Scientist: The target is a DUF5017 domain-containing protein from Formosa: MIKNWFVVVLMGVIMTSCGDNLEFNYPALQAKRDGDLWKTTSQNVSNNAGVLTINGNGNGAYITMELPELSIGTYLFGTVSEDQVATATATFTNKEGVVYSTLFNATDNLSTPNIDESAIYYAEGTIEINDINTAEGYISGEFWFTAYTELGGDKVDLNQGVFYEVPFVSE

The starting design is a 64-residue minibinder with three helices: MSEFRARMIDLAHRYNALPPGDPEKIAIAREMREAMRTENYSTEPMKRYFDNFYIFVERYLASQ

Computed backbone of the complex, before any changes:
């Protein structure tokens, strides 16, 4: 008799496999934070006056990502270049309470009287919404970003970010 | 949702869909600037997000 099998598939993410046993990792939200895996233990998405907010908490740290609409697509954090403008925001607060945000630019945070293009912030990233299920009440997608502290003296990198079936809160 | 936010989002998506150097980006950037100059968005959710839009739009147009 076959003793054990289970199939746990992380739907709509990266793994598709034809096999008896799939190793399941069920991260509702995770990323490589400065190269180290960071996972949330609680996460949700809310819609406030048309602004979609994805929240996650894990190990005393938390993330908030804001999108201006509920729609499948790709949104930019920060400004990568003159040919693209930001369409989303991301904030990461570490367990010491240090806040990093894609909204913080050197010119905004240093009170520089003569703004130089070379002094403009390097926050950047994307969030992609891959799946929206309003009937079941969740969203899924991928993200990455580099964000800075308000004074621009420190940064955080979140890479290989994923969120999977993050539930909407009730209004 | 304010019509201002919907307009700005649409303009941003159209801007980002065009290749670098496309002259229509200038026209879109001017429309973004006009919208932010003529609308009172001080009570919009994510006001600081739109302030960042204004900074980048001004820089872009100045470089053209």

What is the site like?

Colleague: It mixes strands and loops. The target's strands contribute Val51, Glu66, Leu67, Tyr75 and Thr89. Its loops supply Pro68 and Glu69, a stretch from Val80 to Ala88, and another from Leu103 to Asp108. All structures and binding outcomes here are computed, not measured. Each mutant is compared with its parent, the best design so far.

Scientist: Take F53P with F56S, both in helix 3. Would the binder bind better or worse?

Colleague: The starting design has no reliable placement on the target, so its residues have no known partners. The prediction is worse, and the mutant's placement is uncertain too. Proline may disrupt the helix and serine removes hydrophobic bulk, but their effects can't be separated.

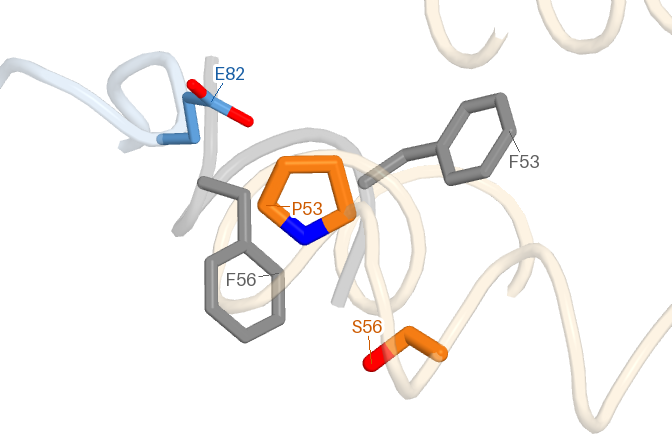
F53P and F56S near target Glu82, with the parent overlaid on the mutant's pose, old side chains in gray, new ones in orange and target residues in blue. Dashes in these pictures mark polar contacts in a single prediction; the text follows the consensus of the predictions, so the two can differ.

Scientist: R48W and R59I replace two arginines in helix 3. Does this mutant outperform the parent?

Colleague: No, it's predicted to underperform. Both edits trade positive charge for hydrophobic surface, but without a dependable pose, contacts can't explain the result.

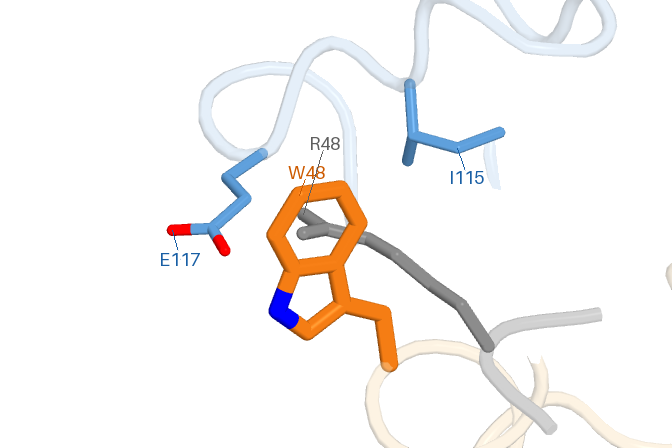
R48W near target Ile115 and Glu117, with the parent overlaid on the mutant's pose.

Scientist: Is the mutant with H13N in helix 1 and P45A in a loop worse at binding?

Colleague: Yes, it's modelled as worse. Its position on the target remains unclear, as does which edit is responsible.

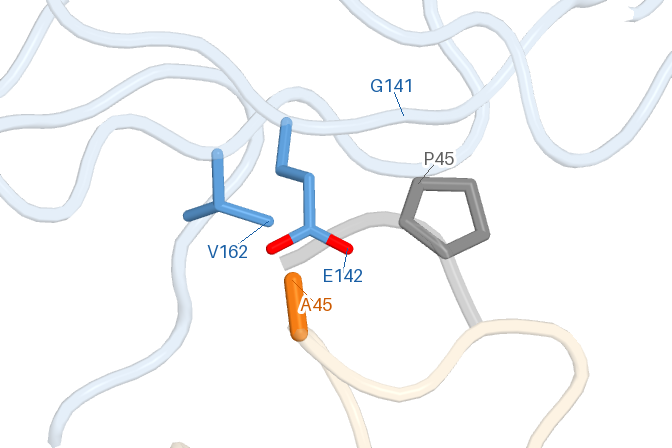
P45A near target Gly141, Glu142 and Val162, with the parent overlaid on the mutant's pose.

Scientist: Can I55R, in helix 3, out-bind the parent?

Colleague: No, the prediction is a tie, so the parent stays. Swapping a hydrophobic side chain for a charged one here leaves the docking unresolved.

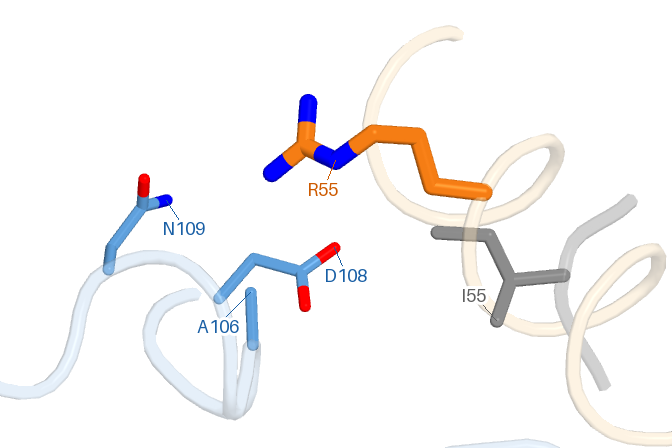
I55R with target Ala106, Asp108 and Asn109.

Scientist: R48K keeps the positive charge. If it were built, would it beat the parent?

Colleague: Probably not; it's expected to fall short. There are no trustworthy contacts to read, but charge alone seems not to replace arginine here.

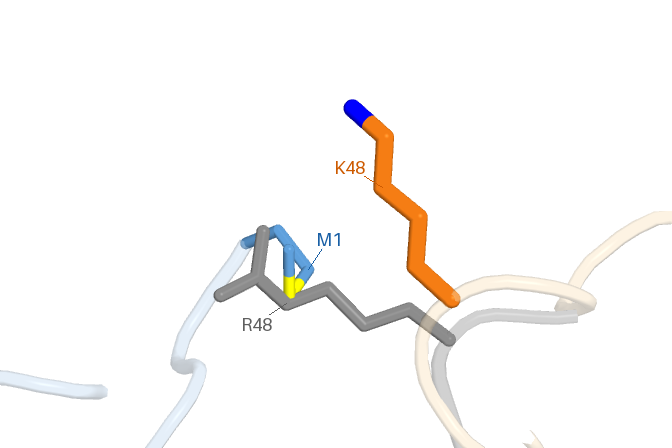
R48K near target Met1, with the parent overlaid on the mutant's pose.

Scientist: Would binding be better or worse after R5V, in helix 1, together with F53P?

Colleague: Worse, the prediction says, again without a settled pose. Proline in a helix is a suspect, but losing the arginine could also matter.

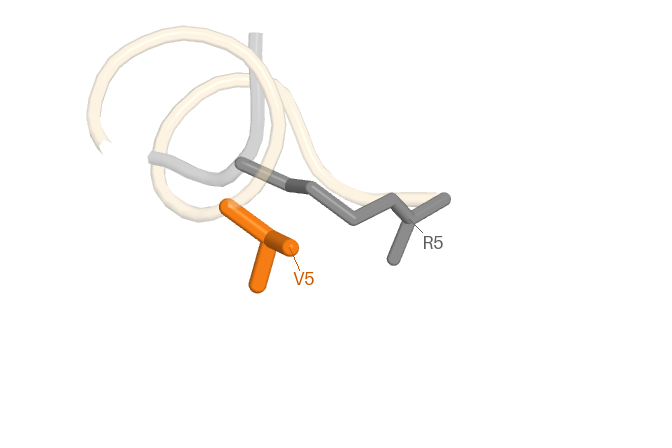
R5V with the parent overlaid on the mutant's pose and no target residue near enough to draw.

Scientist: Does pairing P20K, in the loop after helix 1, with Y60F, in helix 3, outperform the parent?

Colleague: Yes, it's predicted to bind better, and both edits carry forward. The binder now has a credible pose, with its Lys20 against target Asp83 and its Phe60 against target Glu82. A positive side chain plausibly suits that acidic loop, though this mutant alone can't assign the credit.

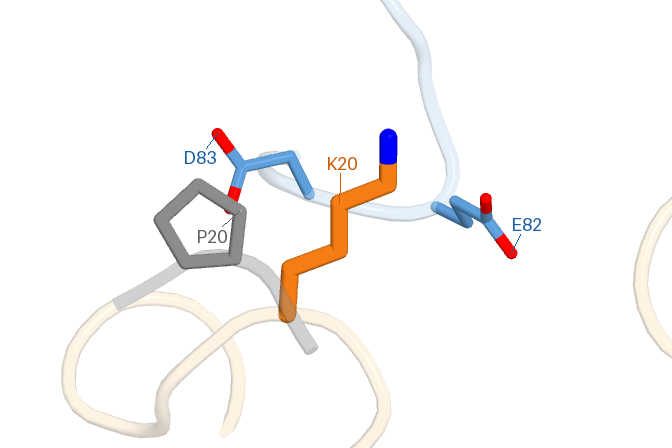
P20K with target Glu82 and Asp83.

Scientist: In this new parent, loop residue Met46 lies against target Val51, Glu66 and Pro68. Is M46I worse at binding?

Colleague: Yes, far worse by prediction, and the binder can no longer be placed reliably. Isoleucine is also hydrophobic, but it is shorter and branches near the backbone. This patch probably needs methionine's reach and flexibility.

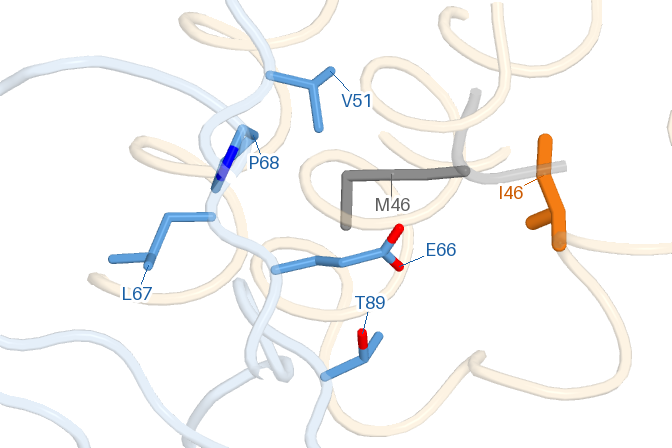
M46I overlaid on the parent's pose, with target Val51, Glu66, Leu67, Pro68 and Thr89.

Scientist: The binder's Arg48 rests on target Leu103. Can R48Y out-bind the parent?

Colleague: No, it's predicted to fall far short, with no dependable pose. Since lysine also fared worse, arginine's long chain and broad, flat tip may fit here in a way that neither a ring nor another positive charge reproduces.

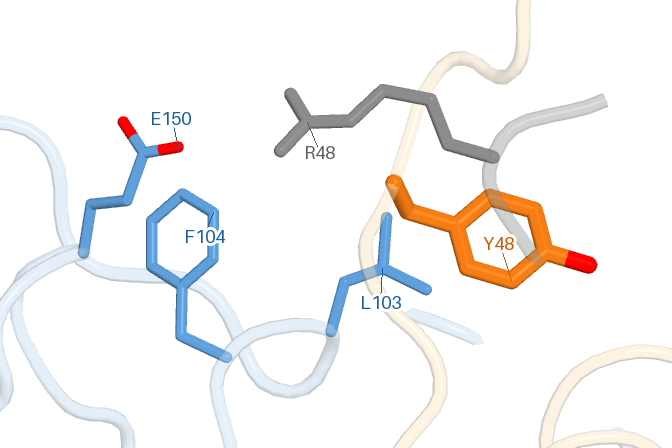
R48Y overlaid on the parent's pose, with target Leu103, Phe104 and Glu150.

Scientist: Ile9, in the binder's helix 1, touches target Pro68 and Glu69. Lys25, in helix 2, hydrogen-bonds to the backbone of target Asp83. Would a mutant built with I9A and K25N beat the parent?

Colleague: Probably not; it's expected to be far weaker, and its docking becomes uncertain. Both side chains get shorter, so either or both may fail to reach their partners.

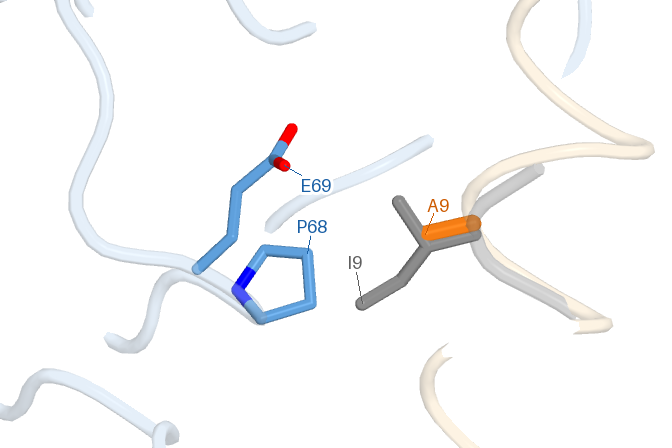
I9A overlaid on the parent's pose, with target Pro68 and Glu69.

Scientist: What about I9H alone, at that same contact with target Pro68 and Glu69? Better or worse?

Colleague: Much worse in the prediction, again with no secure placement. A polar ring is probably a poor substitute for an aliphatic side chain against the proline's nonpolar surface.

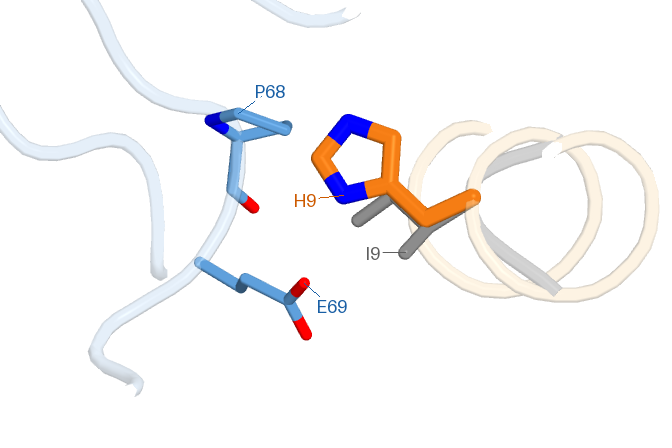
I9H overlaid on the parent's pose, with target Pro68 and Glu69.

Scientist: The binder's Tyr49, in helix 3, hydrogen-bonds to the backbone of target Ala86 and contacts target Ala86, Thr89 and Leu103. Does Y49L outperform the parent?

Colleague: Yes, by a wide predicted margin, and it becomes the parent. Leu49 gives up the hydrogen bond and nestles against target Ala86, Thr87 and Thr89. Elsewhere, binder His13 meets target Tyr75, and binder Tyr15 and Lys25 gain hydrogen bonds to the backbones of target Ser81 and Glu82, respectively. Binder Ile9 leaves target Glu69. The smaller leucine probably lets the whole binder seat better.

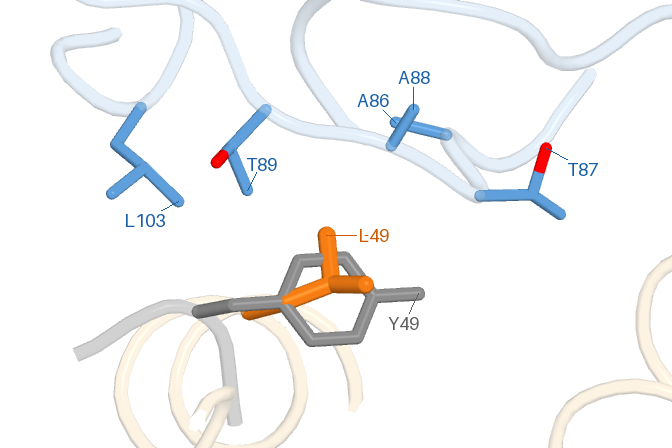
Y49L with target Ala86, Thr87, Ala88, Thr89 and Leu103.

Scientist: L49P changes that leucine, and F60Y changes the ring lying on target Glu82. Is the double mutant worse at binding?

Colleague: Yes, it's computed to be far worse, and its pose is unreliable. I'd suspect proline of distorting helix 3, but the edits came together.

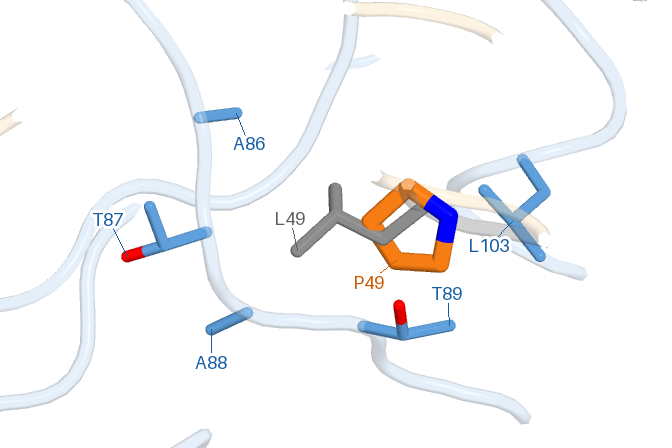
L49P with target Ala86 through Thr89 and Leu103.

Scientist: Then can F60Y alone, beside target Glu82, out-bind the parent?

Colleague: No, they're predicted to tie, so Phe60 stays. Tyr60 touches target Glu82 as well, and the hydroxyl seems unimportant. That points to proline in the preceding mutant, and hints that P20K mattered more in the earlier pair, although the background has since changed.

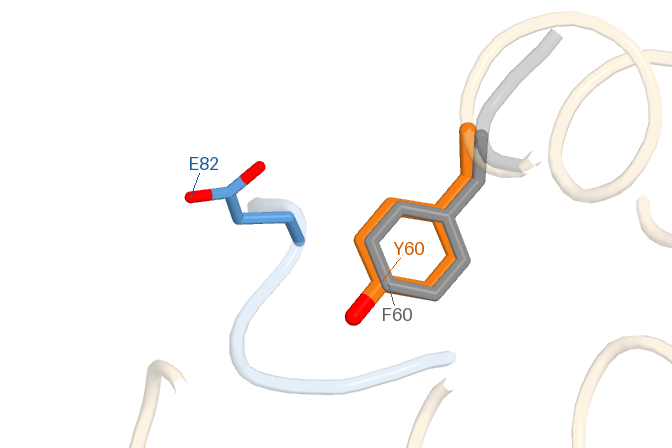
F60Y with target Glu82.

Scientist: The binder's Phe53 sits against target Val80, Val85 and Ala86. Assuming F53M were built, would it beat the parent?

Colleague: Most likely, yes. It's predicted to bind better and is carried forward. Met53 itself touches only target Val85, but binder Lys25 gains a salt bridge with target Asp83, and binder Phe56 reaches target Gln84. Binder Tyr15 loses its contacts with target Ser81 and Glu82. A slimmer, flexible side chain may let its neighbours settle against this loop while still suiting a helix.

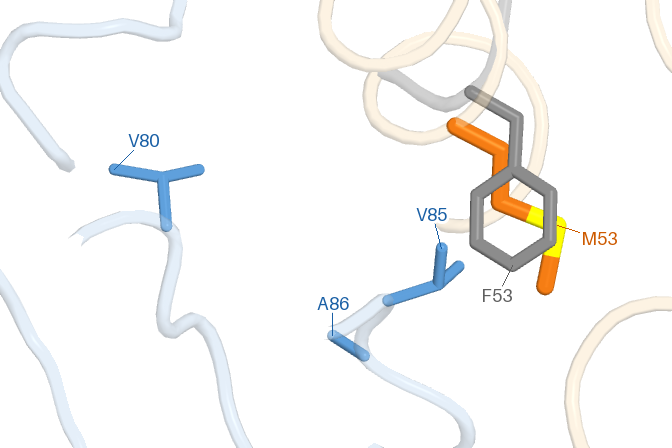
F53M with target Val80, Val85 and Ala86.

Scientist: In this parent, Leu49 still contacts target Ala86, Thr87 and Thr89. Would binding be better or worse after L49P alone?

Colleague: Far worse, as modelled. Pro49 touches target Leu103 instead. Binder His13 loses its hydrogen bond to target Glu69, although binder Ile9 regains contact with that residue. Proline probably both underfills the leucine's space and strains the helix.

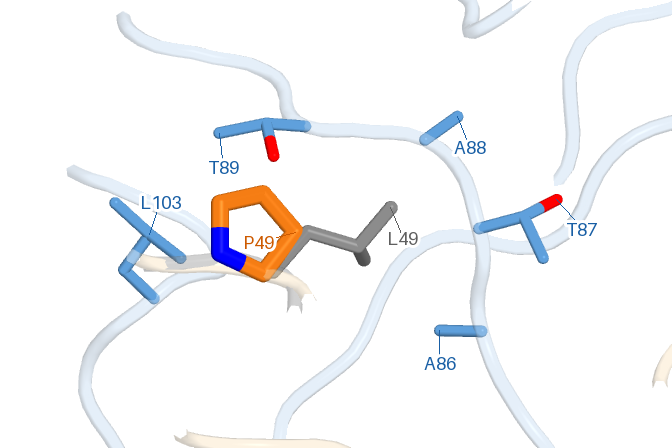
L49P with target Ala86, Thr87, Ala88, Thr89 and Leu103.

Scientist: Further along helix 3, Phe56 covers target Asp83, Gln84 and Val85. Does F56M outperform the parent?

Colleague: No, it's predicted to underperform badly. Met56 lies against target Thr79, Val80 and Ala86 instead. Binder Tyr15 picks up target Gln84, but binder Lys25 loses its salt bridge to target Asp83, and binder Asn52 loses its hydrogen bond to the backbone of target Leu103. The broad, rigid ring probably maintains an alignment that supports those polar contacts.

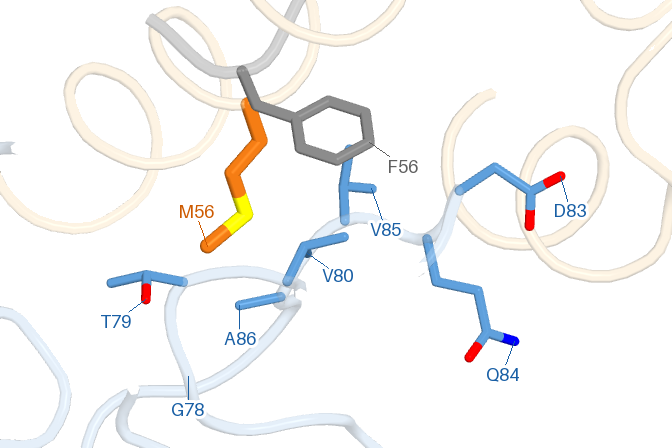
F56M with target Thr79, Val80 and Asp83 through Ala86.

Scientist: The binder's His13 hydrogen-bonds to target Glu69 and leans on target Tyr75. Is H13R worse at binding?

Colleague: No, the predictions are comparable, and His13 stays. Arg13 forms a salt bridge with target Glu69, and both touches and hydrogen-bonds to target Tyr75. Binder Met46 also reaches target Ala88, while binder Lys25 loses its hydrogen bond to the backbone of target Asp83. The gains and the loss may cancel.

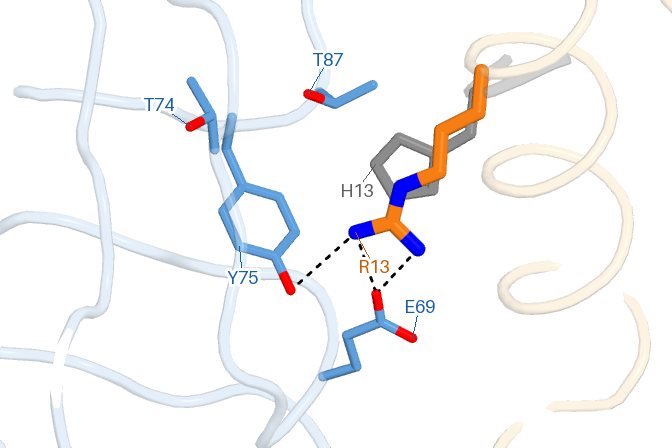
H13R with target Glu69, Thr74, Tyr75 and Thr87.

Scientist: Binder Arg5 hydrogen-bonds to the backbones of target Ala49 and Pro68, and lies along target Val51 and Pro68. Binder Arg59 touches target Thr107. Can R5E with R59H out-bind the parent?

Colleague: No, its predicted binding falls far short. Glu5 makes no consistent contact, and His59 meets target Leu110. Binder Met46 loses target Glu66 and Leu67, binder Leu49 trades target Ala86 for Pro68 and Ala88, and binder Thr43 reaches target Ala49. Glutamate can't donate hydrogen bonds to backbone carbonyls as arginine does, so R5E is the likelier cause, though neither edit is isolated.

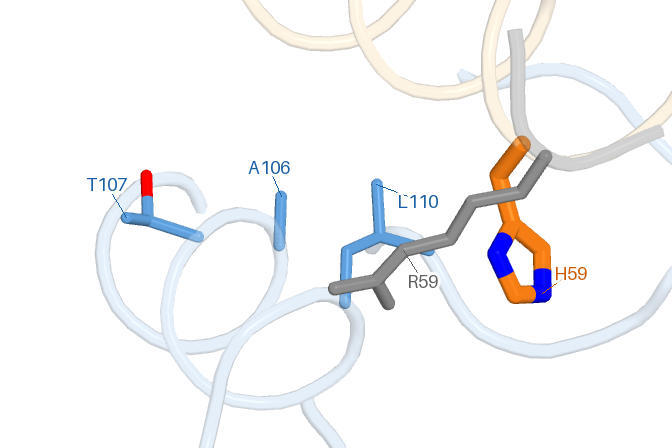
R59H with target Ala106, Thr107 and Leu110.

Scientist: Which design comes out best overall?

Colleague: The one carrying P20K, Y49L, F53M and Y60F. It has a confidently modelled interface and is predicted to bind far better than the start. Its sequence is: MSEFRARMIDLAHRYNALPKGDPEKIAIAREMREAMRTENYSTEPMKRLFDNMYIFVERFLASQ

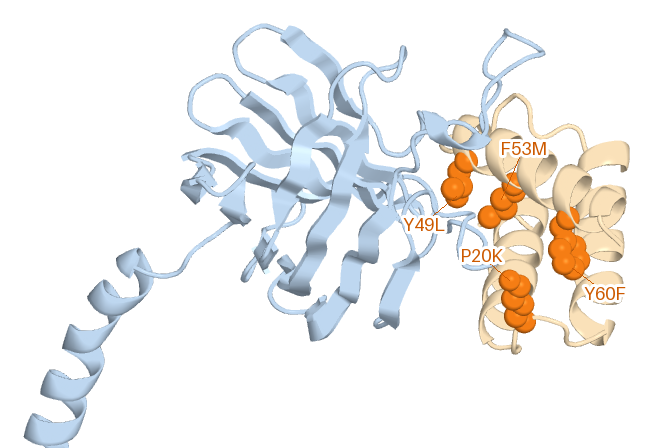
The final complex, with the target in pale blue, the binder in pale orange and side chains that differ from the start as orange spheres.

Scientist: So what does this target want from a binder?

Colleague: The predictions favor hydrophobic side chains of particular shapes. These are an unbranched methionine at binder position 46 against target Val51 and Pro68, leucine at 49 against target Ala86, Thr87 and Thr89, and methionine at 53 on target Val85. Position 56 does better with a ring across target Asp83 to Val85, and position 9 with an aliphatic side chain on target Pro68.

Around these, they favor binder Arg48 beside target Leu103. They probably also favor binder Arg5 bonding to the target's backbone and lysines at 20 and 25 near the acidic loop, though that evidence comes from paired edits, and Lys20 is not among the final contacts. Binder position 13 accepts histidine or arginine, and 60 accepts phenylalanine or tyrosine.

They argue against proline in helix 3, isoleucine at 46, histidine at 9, lysine or tyrosine at 48 and methionine at 56. They also suggest judging an edit by the whole interface, since giving up a hydrogen bond at 49 comes with a large predicted gain, while adding a salt bridge at 13 brings none.